Designing a nanobody against bacterial ClpS

The target, the bacterial Clp protease adaptor ClpS: MPAEVEEVVDDVNTDIEQPAKVILFNDEWHTFDEVINQILKAVKCTRDKAELLTLEVHNTGKACVFEGQMSDCLSVSSILEEIALHTQIEY

The starting nanobody, numbered sequentially rather than by an antibody scheme: EVQLVESGGGLVQAGGSLRLSCVASGIILEGLILAWYRQPPGNERDWVATIYKHLTVYADSVKGRFTVSRDNAKNTLYLQMNSLEPEDTATYYCWDDNRKIWGQGTLVTVSS

Predicted structure:
């Protein structure tokens, strides 16, 4: 974007609406059950989905566990990091 | 003693199919995190597929062609390999992720 700091209050919120992603990274300190339960809490998905995501993180090193509005991604990331899981938000 | 013994490898033409078996002794496979890995000649071991309970996850390179399964009554892990390609040539290993135990491997050679 040519002018990142250029803003009219209304334009800042109306022109930048893209889905963001919460990426969860593998670690060796948490059990499967701990990760599954935290994904359930943060994402509010089915247990089968949380288990699948946990397997994916374990085997591939990372997984996208949530995609949505930035405010929701921040909330999901915050909840995951309550137990020191490592996340990043991609947008 | 805990042992994982793979079998079913061999020489197969491109486009063919093979089913690999991994028979376990000394442990019960049900409920474990179980995987197949493969090591192409001269390369590192690559993850292929994992099964946990009823859930399965596959590497992108084998999705749609390979299927992992477990028969709890026979205490055996399977890998069904279809539409084999020469790049699938490797020694295939089963892996018990809970105990960090490898099988001894079974060689699969896919000729063009």
């Amino acid at each position: 974007m040519p002018a990142e700091v250029e803003e009219v209050v209304d334009d800042v919120n109306t022109d930048i609406e893209q889905p963001a992603k919460v990426i969860l990274f593998n670690d060796e300190w948490h059990t499967f059950d701990e990760v599954i339960n935290q994904i359930l809490k943060a994402v509010k998905c089915t247990r089968d989905k949380a288990e699948l995501l946990t397997l994916e993180v374990h085997n591939t090193g990372k997984a996208c566990v949530f995609e949505g509005q930035m405010s929701d991604c921040l909330s999901v990331s915050s909840i995951l990091e309550e137990i020191a899981l490592h996340t990043q938000i991609e947008y | 003693e805990v042992q994982l013994v793979e079998s079913g490898g061999g020489l197969v033409q491109a486009g063919g199919s093979l089913r690999l078996s991994c028979v376990a002794s000394g442990i019960i496979l049900e409920g474990l995190i179980l995987a197949w890995y493969r090591q192409p000649p001269g390369n590192e071991r690559d993850w292929v597929a994992t099964i946990y309970k009823h859930l399965t996850v596959y590497a992108d390179s084998v999705k749609g062609r390979f299927t992992v399964s477990r028969d709890n009554a026979k205490n055996t892990l399977y890998l069904q390999m279809n539409s084999l390609e020469p790049e699938d040539t490797a020694t295939y290993y089963c892996w018990d992720d809970n105990r960090k135990i490898w099988g001894q491997g079974t060689l699969v050679t896919v000729s063009s």

Every structure and outcome here was computed by a predictive model, and none was measured in an assay.

1. The first design made the substitution p.Ile33Asn in the binder's CDR1. The starting nanobody could not be placed reliably on ClpS, so what Ile33 touched was unknown. Taken alone, the variant was predicted to bind less tightly than the start. Its placement was also uncertain, leaving no contacts to explain why a polar amide fared worse than a hydrophobic side chain. The starting sequence remained the current lead.

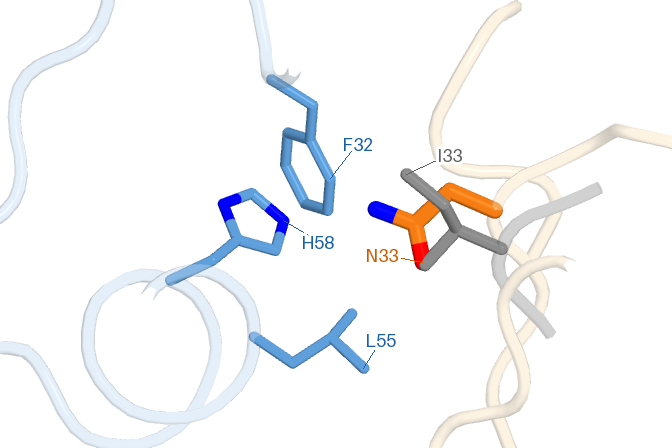
Binder substitution p.Ile33Asn, with the old side chain in gray, the new one in orange, and target Phe32, Leu55 and His58 in blue. Each close-up shows one of several predicted models, with close polar atoms joined by dashes; some don't hold up in repeat predictions, and the text doesn't count them.

2. Next came p.Leu55Met in the binder's CDR2, replacing a leucine whose partners were likewise unknown. This variant gave a loss in predicted affinity. Methionine is hydrophobic like leucine, though unbranched and more flexible, but the model again found no convincing arrangement of the two proteins and so offered no structural reason. The substitution was dropped.

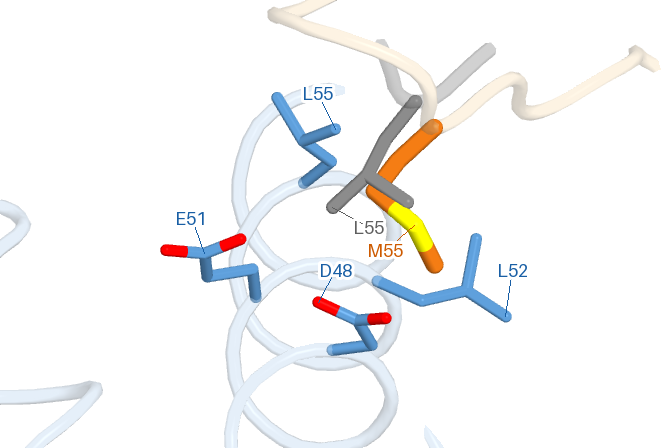
Binder substitution p.Leu55Met, with target Asp48, Glu51, Leu52 and Leu55.

3. The substitution p.Tyr52Trp enlarged an aromatic residue in the binder's CDR2, again one with no assignable contacts. The predicted outcome for binding was an improvement. The nanobody now took up a well-defined position, with Trp52 against target Phe32, Ile36, Glu51 and Leu55. The broad indole ring probably covered this largely hydrophobic patch of helical surface more fully than tyrosine could. This design became the current lead, carrying Trp52 forward.

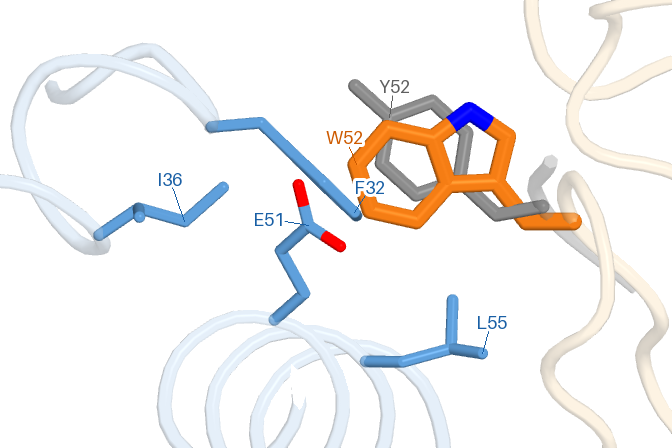
Binder substitution p.Tyr52Trp, with target Phe32, Ile36, Glu51 and Leu55.

4. In the current lead, binder Ile33 rested against target Phe32, and p.Ile33Phe put an aromatic ring in its place. Modelled binding worsened sharply. The complex could no longer be predicted with confidence. Two phenylalanines can pair well, but the space here may have suited a compact aliphatic side chain and been too tight for a rigid ring. Ile33 was kept.

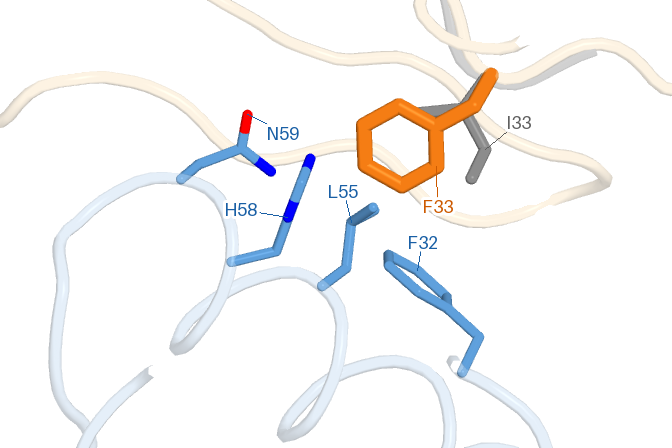
The p.Ile33Phe variant overlaid on the earlier design's pose, with target Phe32, Leu55, His58 and Asn59.

5. Binder Leu55 lay against target Glu51. The shortening substitution p.Leu55Val greatly weakened predicted binding. The nanobody lost its well-defined placement, so the cause could only be guessed: valine may have fallen short of Glu51, or its branching next to the backbone may have strained the CDR2 loop. The current lead stood.

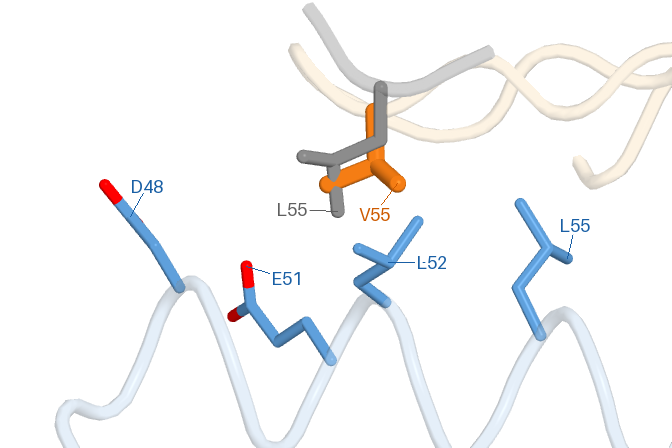
Binder substitution p.Leu55Val, with target Asp48, Glu51, Leu52 and Leu55.

6. With p.Val57Thr, a hydroxyl replaced one methyl group of a binder CDR2 valine that touched target Leu55. On its own, this change was expected to make binding less tight than in the current lead. Thr57 kept that contact and added a hydrogen bond to target Asn59, while binder Leu55 reached target Leu52. However, binder Thr50 lost its packing against target Leu55 and Asn59, and binder His54 lost a hydrogen bond to target Asp48. The new polar contact apparently did not repay the disturbance around it, and Val57 stayed.

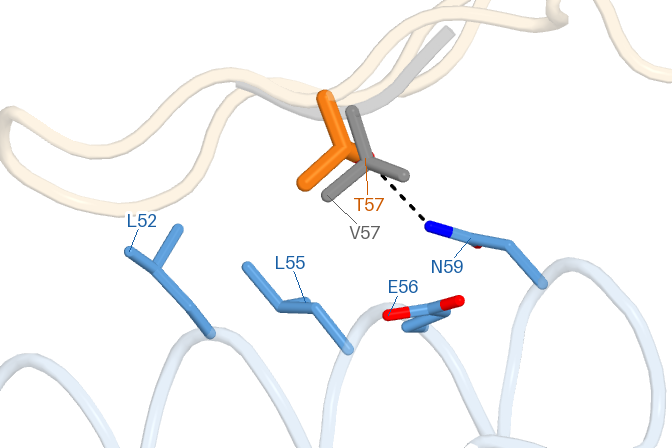
Binder substitution p.Val57Thr, with target Leu52, Leu55, Glu56 and Asn59.

7. The substitution p.Leu55His put an imidazole ring where the binder's leucine had met target Glu51. The variant gave a large gain in predicted affinity. His55 nestled against target Asp48, Glu51 and Leu52 and formed a hydrogen bond to Glu51. Its neighbours gained packing too, binder Lys53 against target Glu51 and binder Val57 against target Glu56 and Asn59. Histidine offers both a flat surface and a hydrogen bond donor, which probably suited this acidic patch better than a nonpolar side chain and helped seat the whole loop. The design, with Trp52 and His55, became the current lead.

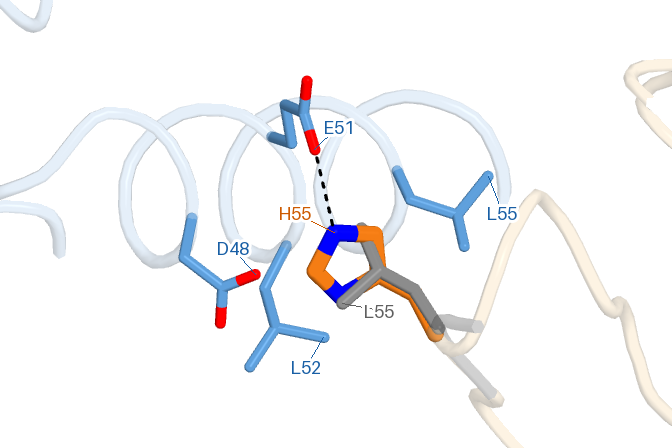
Binder substitution p.Leu55His, with target Asp48, Glu51, Leu52 and Leu55.

8. The next change, p.Thr50Gly, removed a binder CDR2 side chain that touched target Leu55 and Asn59 and made a hydrogen bond to the latter. The computed outcome was an improvement in binding. Gly50 only grazed those two residues, so the contacts did not account for the gain. Threonine may have crowded the interface, or its hydrogen bond may not have repaid the cost of stripping water from polar groups. Gly50 joined Trp52 and His55 in the current lead.

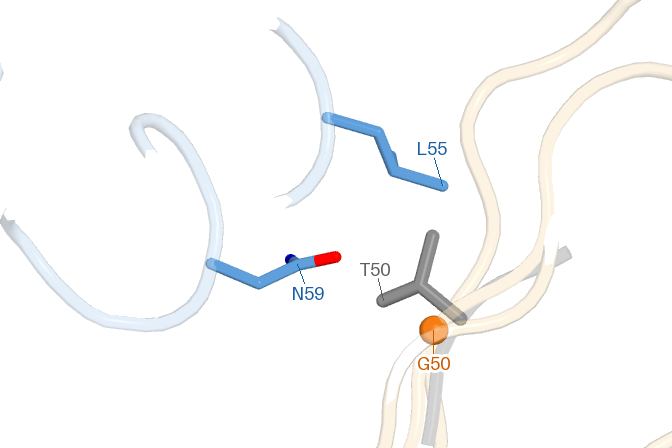
Binder substitution p.Thr50Gly, with target Leu55 and Asn59.

9. Binder Ala35, in CDR1, had no consistent contact with ClpS, and it was here that p.Ala35Asn introduced a larger, polar side chain. Predicted binding worsened. Asn35 did reach the target, forming a hydrogen bond to its Asn59. An amide already bonds well with water, however, and fitting one here may have cost more than the new bond returned. Ala35 was retained.

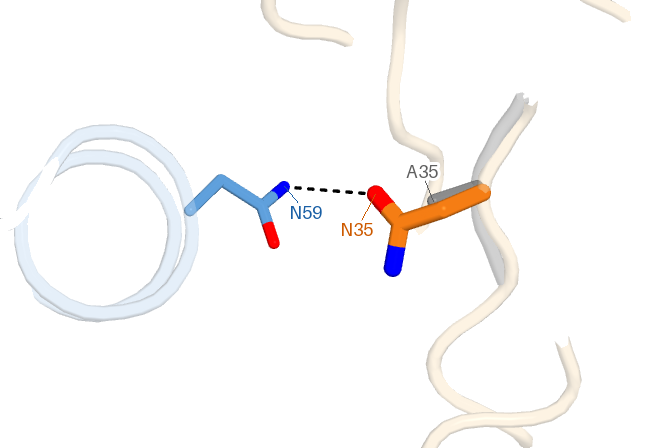
Binder substitution p.Ala35Asn, with target Asn59.

10. Binder Val57 by now touched target Leu55, Glu56 and Asn59. The conservative substitution p.Val57Leu weakened modelled binding. Leu57 still met target Leu55 and Glu56, but exchanged the contact with Asn59 for one with target Leu52. Hydrophobicity alone seemed insufficient, with the shorter valine probably matching the shape of this surface better. The current lead was unchanged.

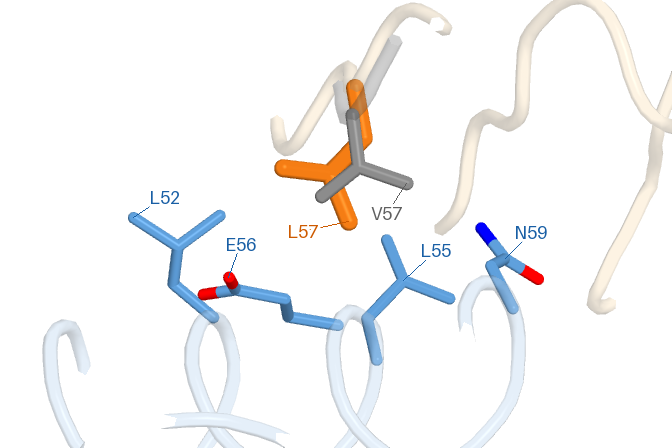
Binder substitution p.Val57Leu, with target Leu52, Leu55, Glu56 and Asn59.

11. At the same binder position, p.Val57Asn offered an amide in place of the valine lying against target Leu55, Glu56 and Asn59. Taken alone, the variant was predicted to bind less tightly than the current lead. Asn57 touched target Leu55 and made a hydrogen bond to Asn59, but no longer packed against Glu56 or Asn59. As with threonine, a polar bond appeared to be a poor exchange for valine's close nonpolar fit, and the design was set aside.

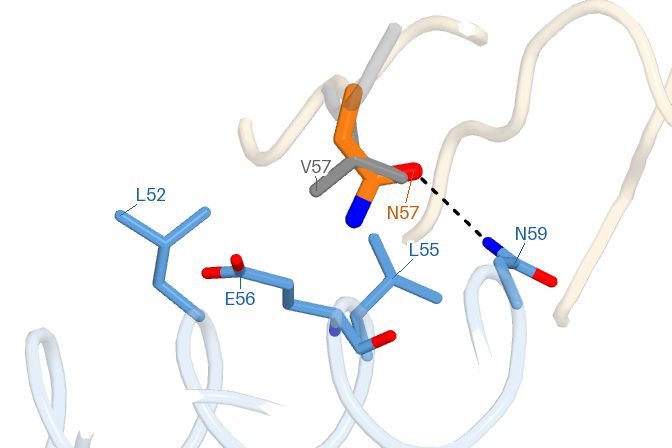
Binder substitution p.Val57Asn, with target Leu52, Leu55, Glu56 and Asn59.

12. The substitution p.Lys53Ser replaced a binder CDR2 lysine that lay against target Glu51 and formed a salt bridge with it. The result was a large loss of predicted affinity. Ser53 made no lasting contact with ClpS. Serine has neither lysine's reach nor its positive charge, and the size of the loss suggested that the pairing with Glu51 was an important anchor. Lys53 stayed.

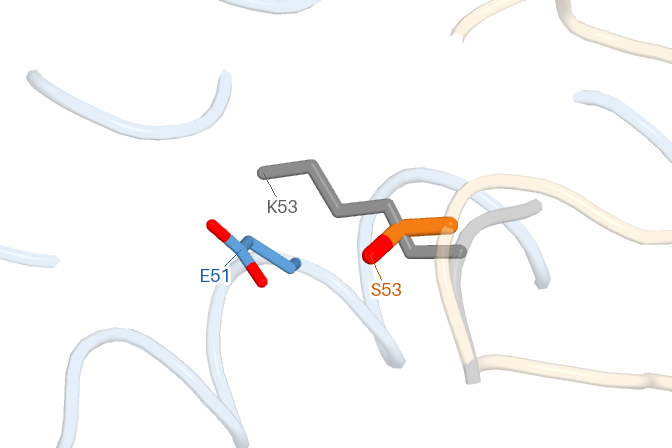
Binder substitution p.Lys53Ser, with target Glu51.

13. Another CDR2 change, p.Ile51Pro, replaced a binder residue that only brushed target Leu55. The predicted outcome for binding was a steep decline, and no reliable complex emerged. Proline restricts the backbone and lacks the amide hydrogen used in strand pairing, so it may have distorted the segment that presents binder Trp52 and Lys53. A residue with little direct contact can still matter by holding its neighbours in place. Ile51 was kept.

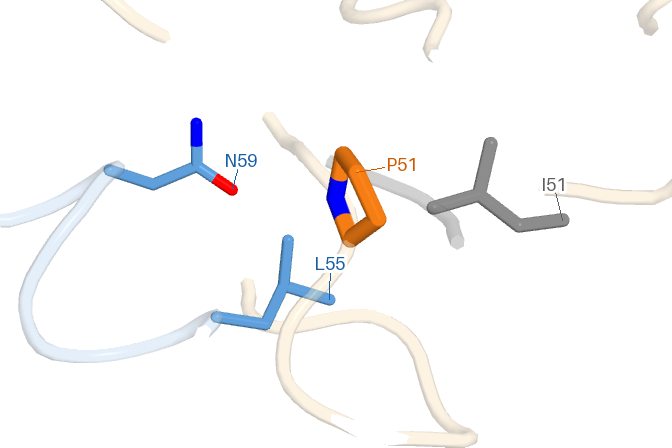
The p.Ile51Pro variant overlaid on the earlier design's pose, with target Leu55 and Asn59.

14. It was p.Ile33Tyr that came next, at the binder residue touching target Phe32. Computed binding worsened greatly. Tyr33 left Phe32 for target Leu55, His58 and Asn59, with a hydrogen bond to Asn59. Meanwhile, packing was lost between binder Lys53 and target Glu51, and between binder Val57 and target Glu56 and Asn59. The bulky ring seemed to make its own contacts at the price of displacing CDR2. The current lead stood.

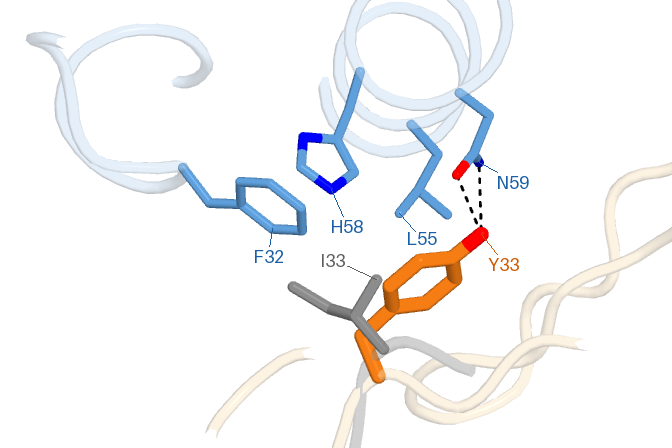
Binder substitution p.Ile33Tyr, with target Phe32, Leu55, His58 and Asn59.

15. Binder His55 touched target Asp48, Glu51 and Leu52 and was hydrogen-bonded to Glu51. The reverting substitution p.His55Leu, now made with Gly50 present, greatly weakened predicted binding. Leucine still met Glu51 and Leu52, but the hydrogen bond and the Asp48 contact disappeared, as did the packing of binder Lys53 against Glu51. A new hydrogen bond from binder Trp47 to target Asn59 did not make up the difference. This supported the inference that the acidic patch favored histidine's polar ring, and His55 was retained.

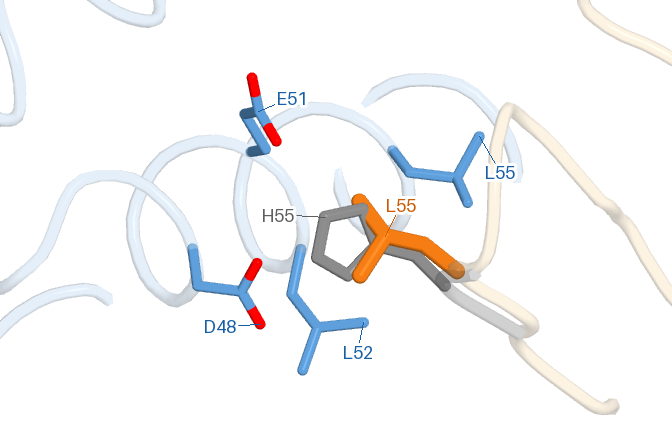
Binder substitution p.His55Leu, with target Asp48, Glu51, Leu52 and Leu55.

16. The substitution p.Ile33Trp put the largest aromatic side chain where binder Ile33 met target Phe32. This variant was expected to bind far less tightly than the current lead, and it could not be placed dependably on ClpS. Together with the phenylalanine and tyrosine designs, it suggested too little room for a ring at this position. Ile33 remained.

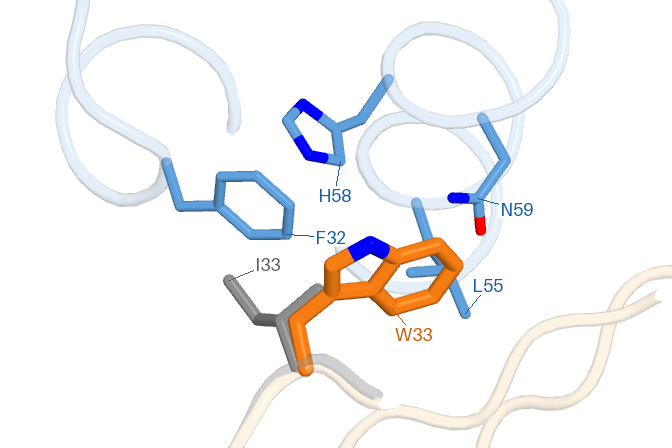
The p.Ile33Trp variant overlaid on the earlier design's pose, with target Phe32, Leu55, His58 and Asn59.

The best overall was design 8, which combined p.Thr50Gly, p.Tyr52Trp and p.Leu55His, all in CDR2. It was predicted to bind far better than the starting nanobody, and its interface was modelled with confidence.

The final sequence: EVQLVESGGGLVQAGGSLRLSCVASGIILEGLILAWYRQPPGNERDWVAGIWKHHTVYADSVKGRFTVSRDNAKNTLYLQMNSLEPEDTATYYCWDDNRKIWGQGTLVTVSS

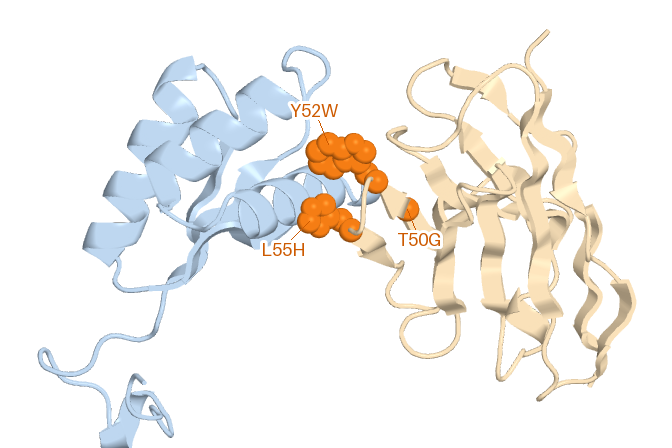
The whole final complex, with ClpS in pale blue, the nanobody in pale orange and the side chains that differ from the start as orange spheres.

The predictions favored a binder whose CDR2 matched both the hydrophobic and the acidic parts of this helical site. The hydrophobic patch of target Phe32, Ile36 and Leu55 was served by a broad tryptophan ring at binder position 52. The acidic patch favored a long, positive Lys53 and a hydrogen-bonding His55 on the binder, both engaging target Glu51, with binder His54 bonded to target Asp48. Compact, branched hydrophobic residues did best on either side: binder Ile33 against target Phe32, and binder Val57 against target Leu55, Glu56 and Asn59. The binder's framework Trp47 also touched target Asn59 and Thr60, and its CDR3 Asp97 was hydrogen-bonded to target His58, although neither these two nor His54 was tested by substitution.

On the binder, the predictions argued against aromatic rings or asparagine at position 33, proline at 51, serine at 53, the nonpolar side chains tried at 55, and longer or polar replacements at 57. They favored keeping binder positions 35 and 50 small, as alanine and glycine. They also gave no reason to chase hydrogen bonds to target Asn59: every design that gained one fared worse, often while losing packing, and trimming away Thr50, which made one, improved predicted binding.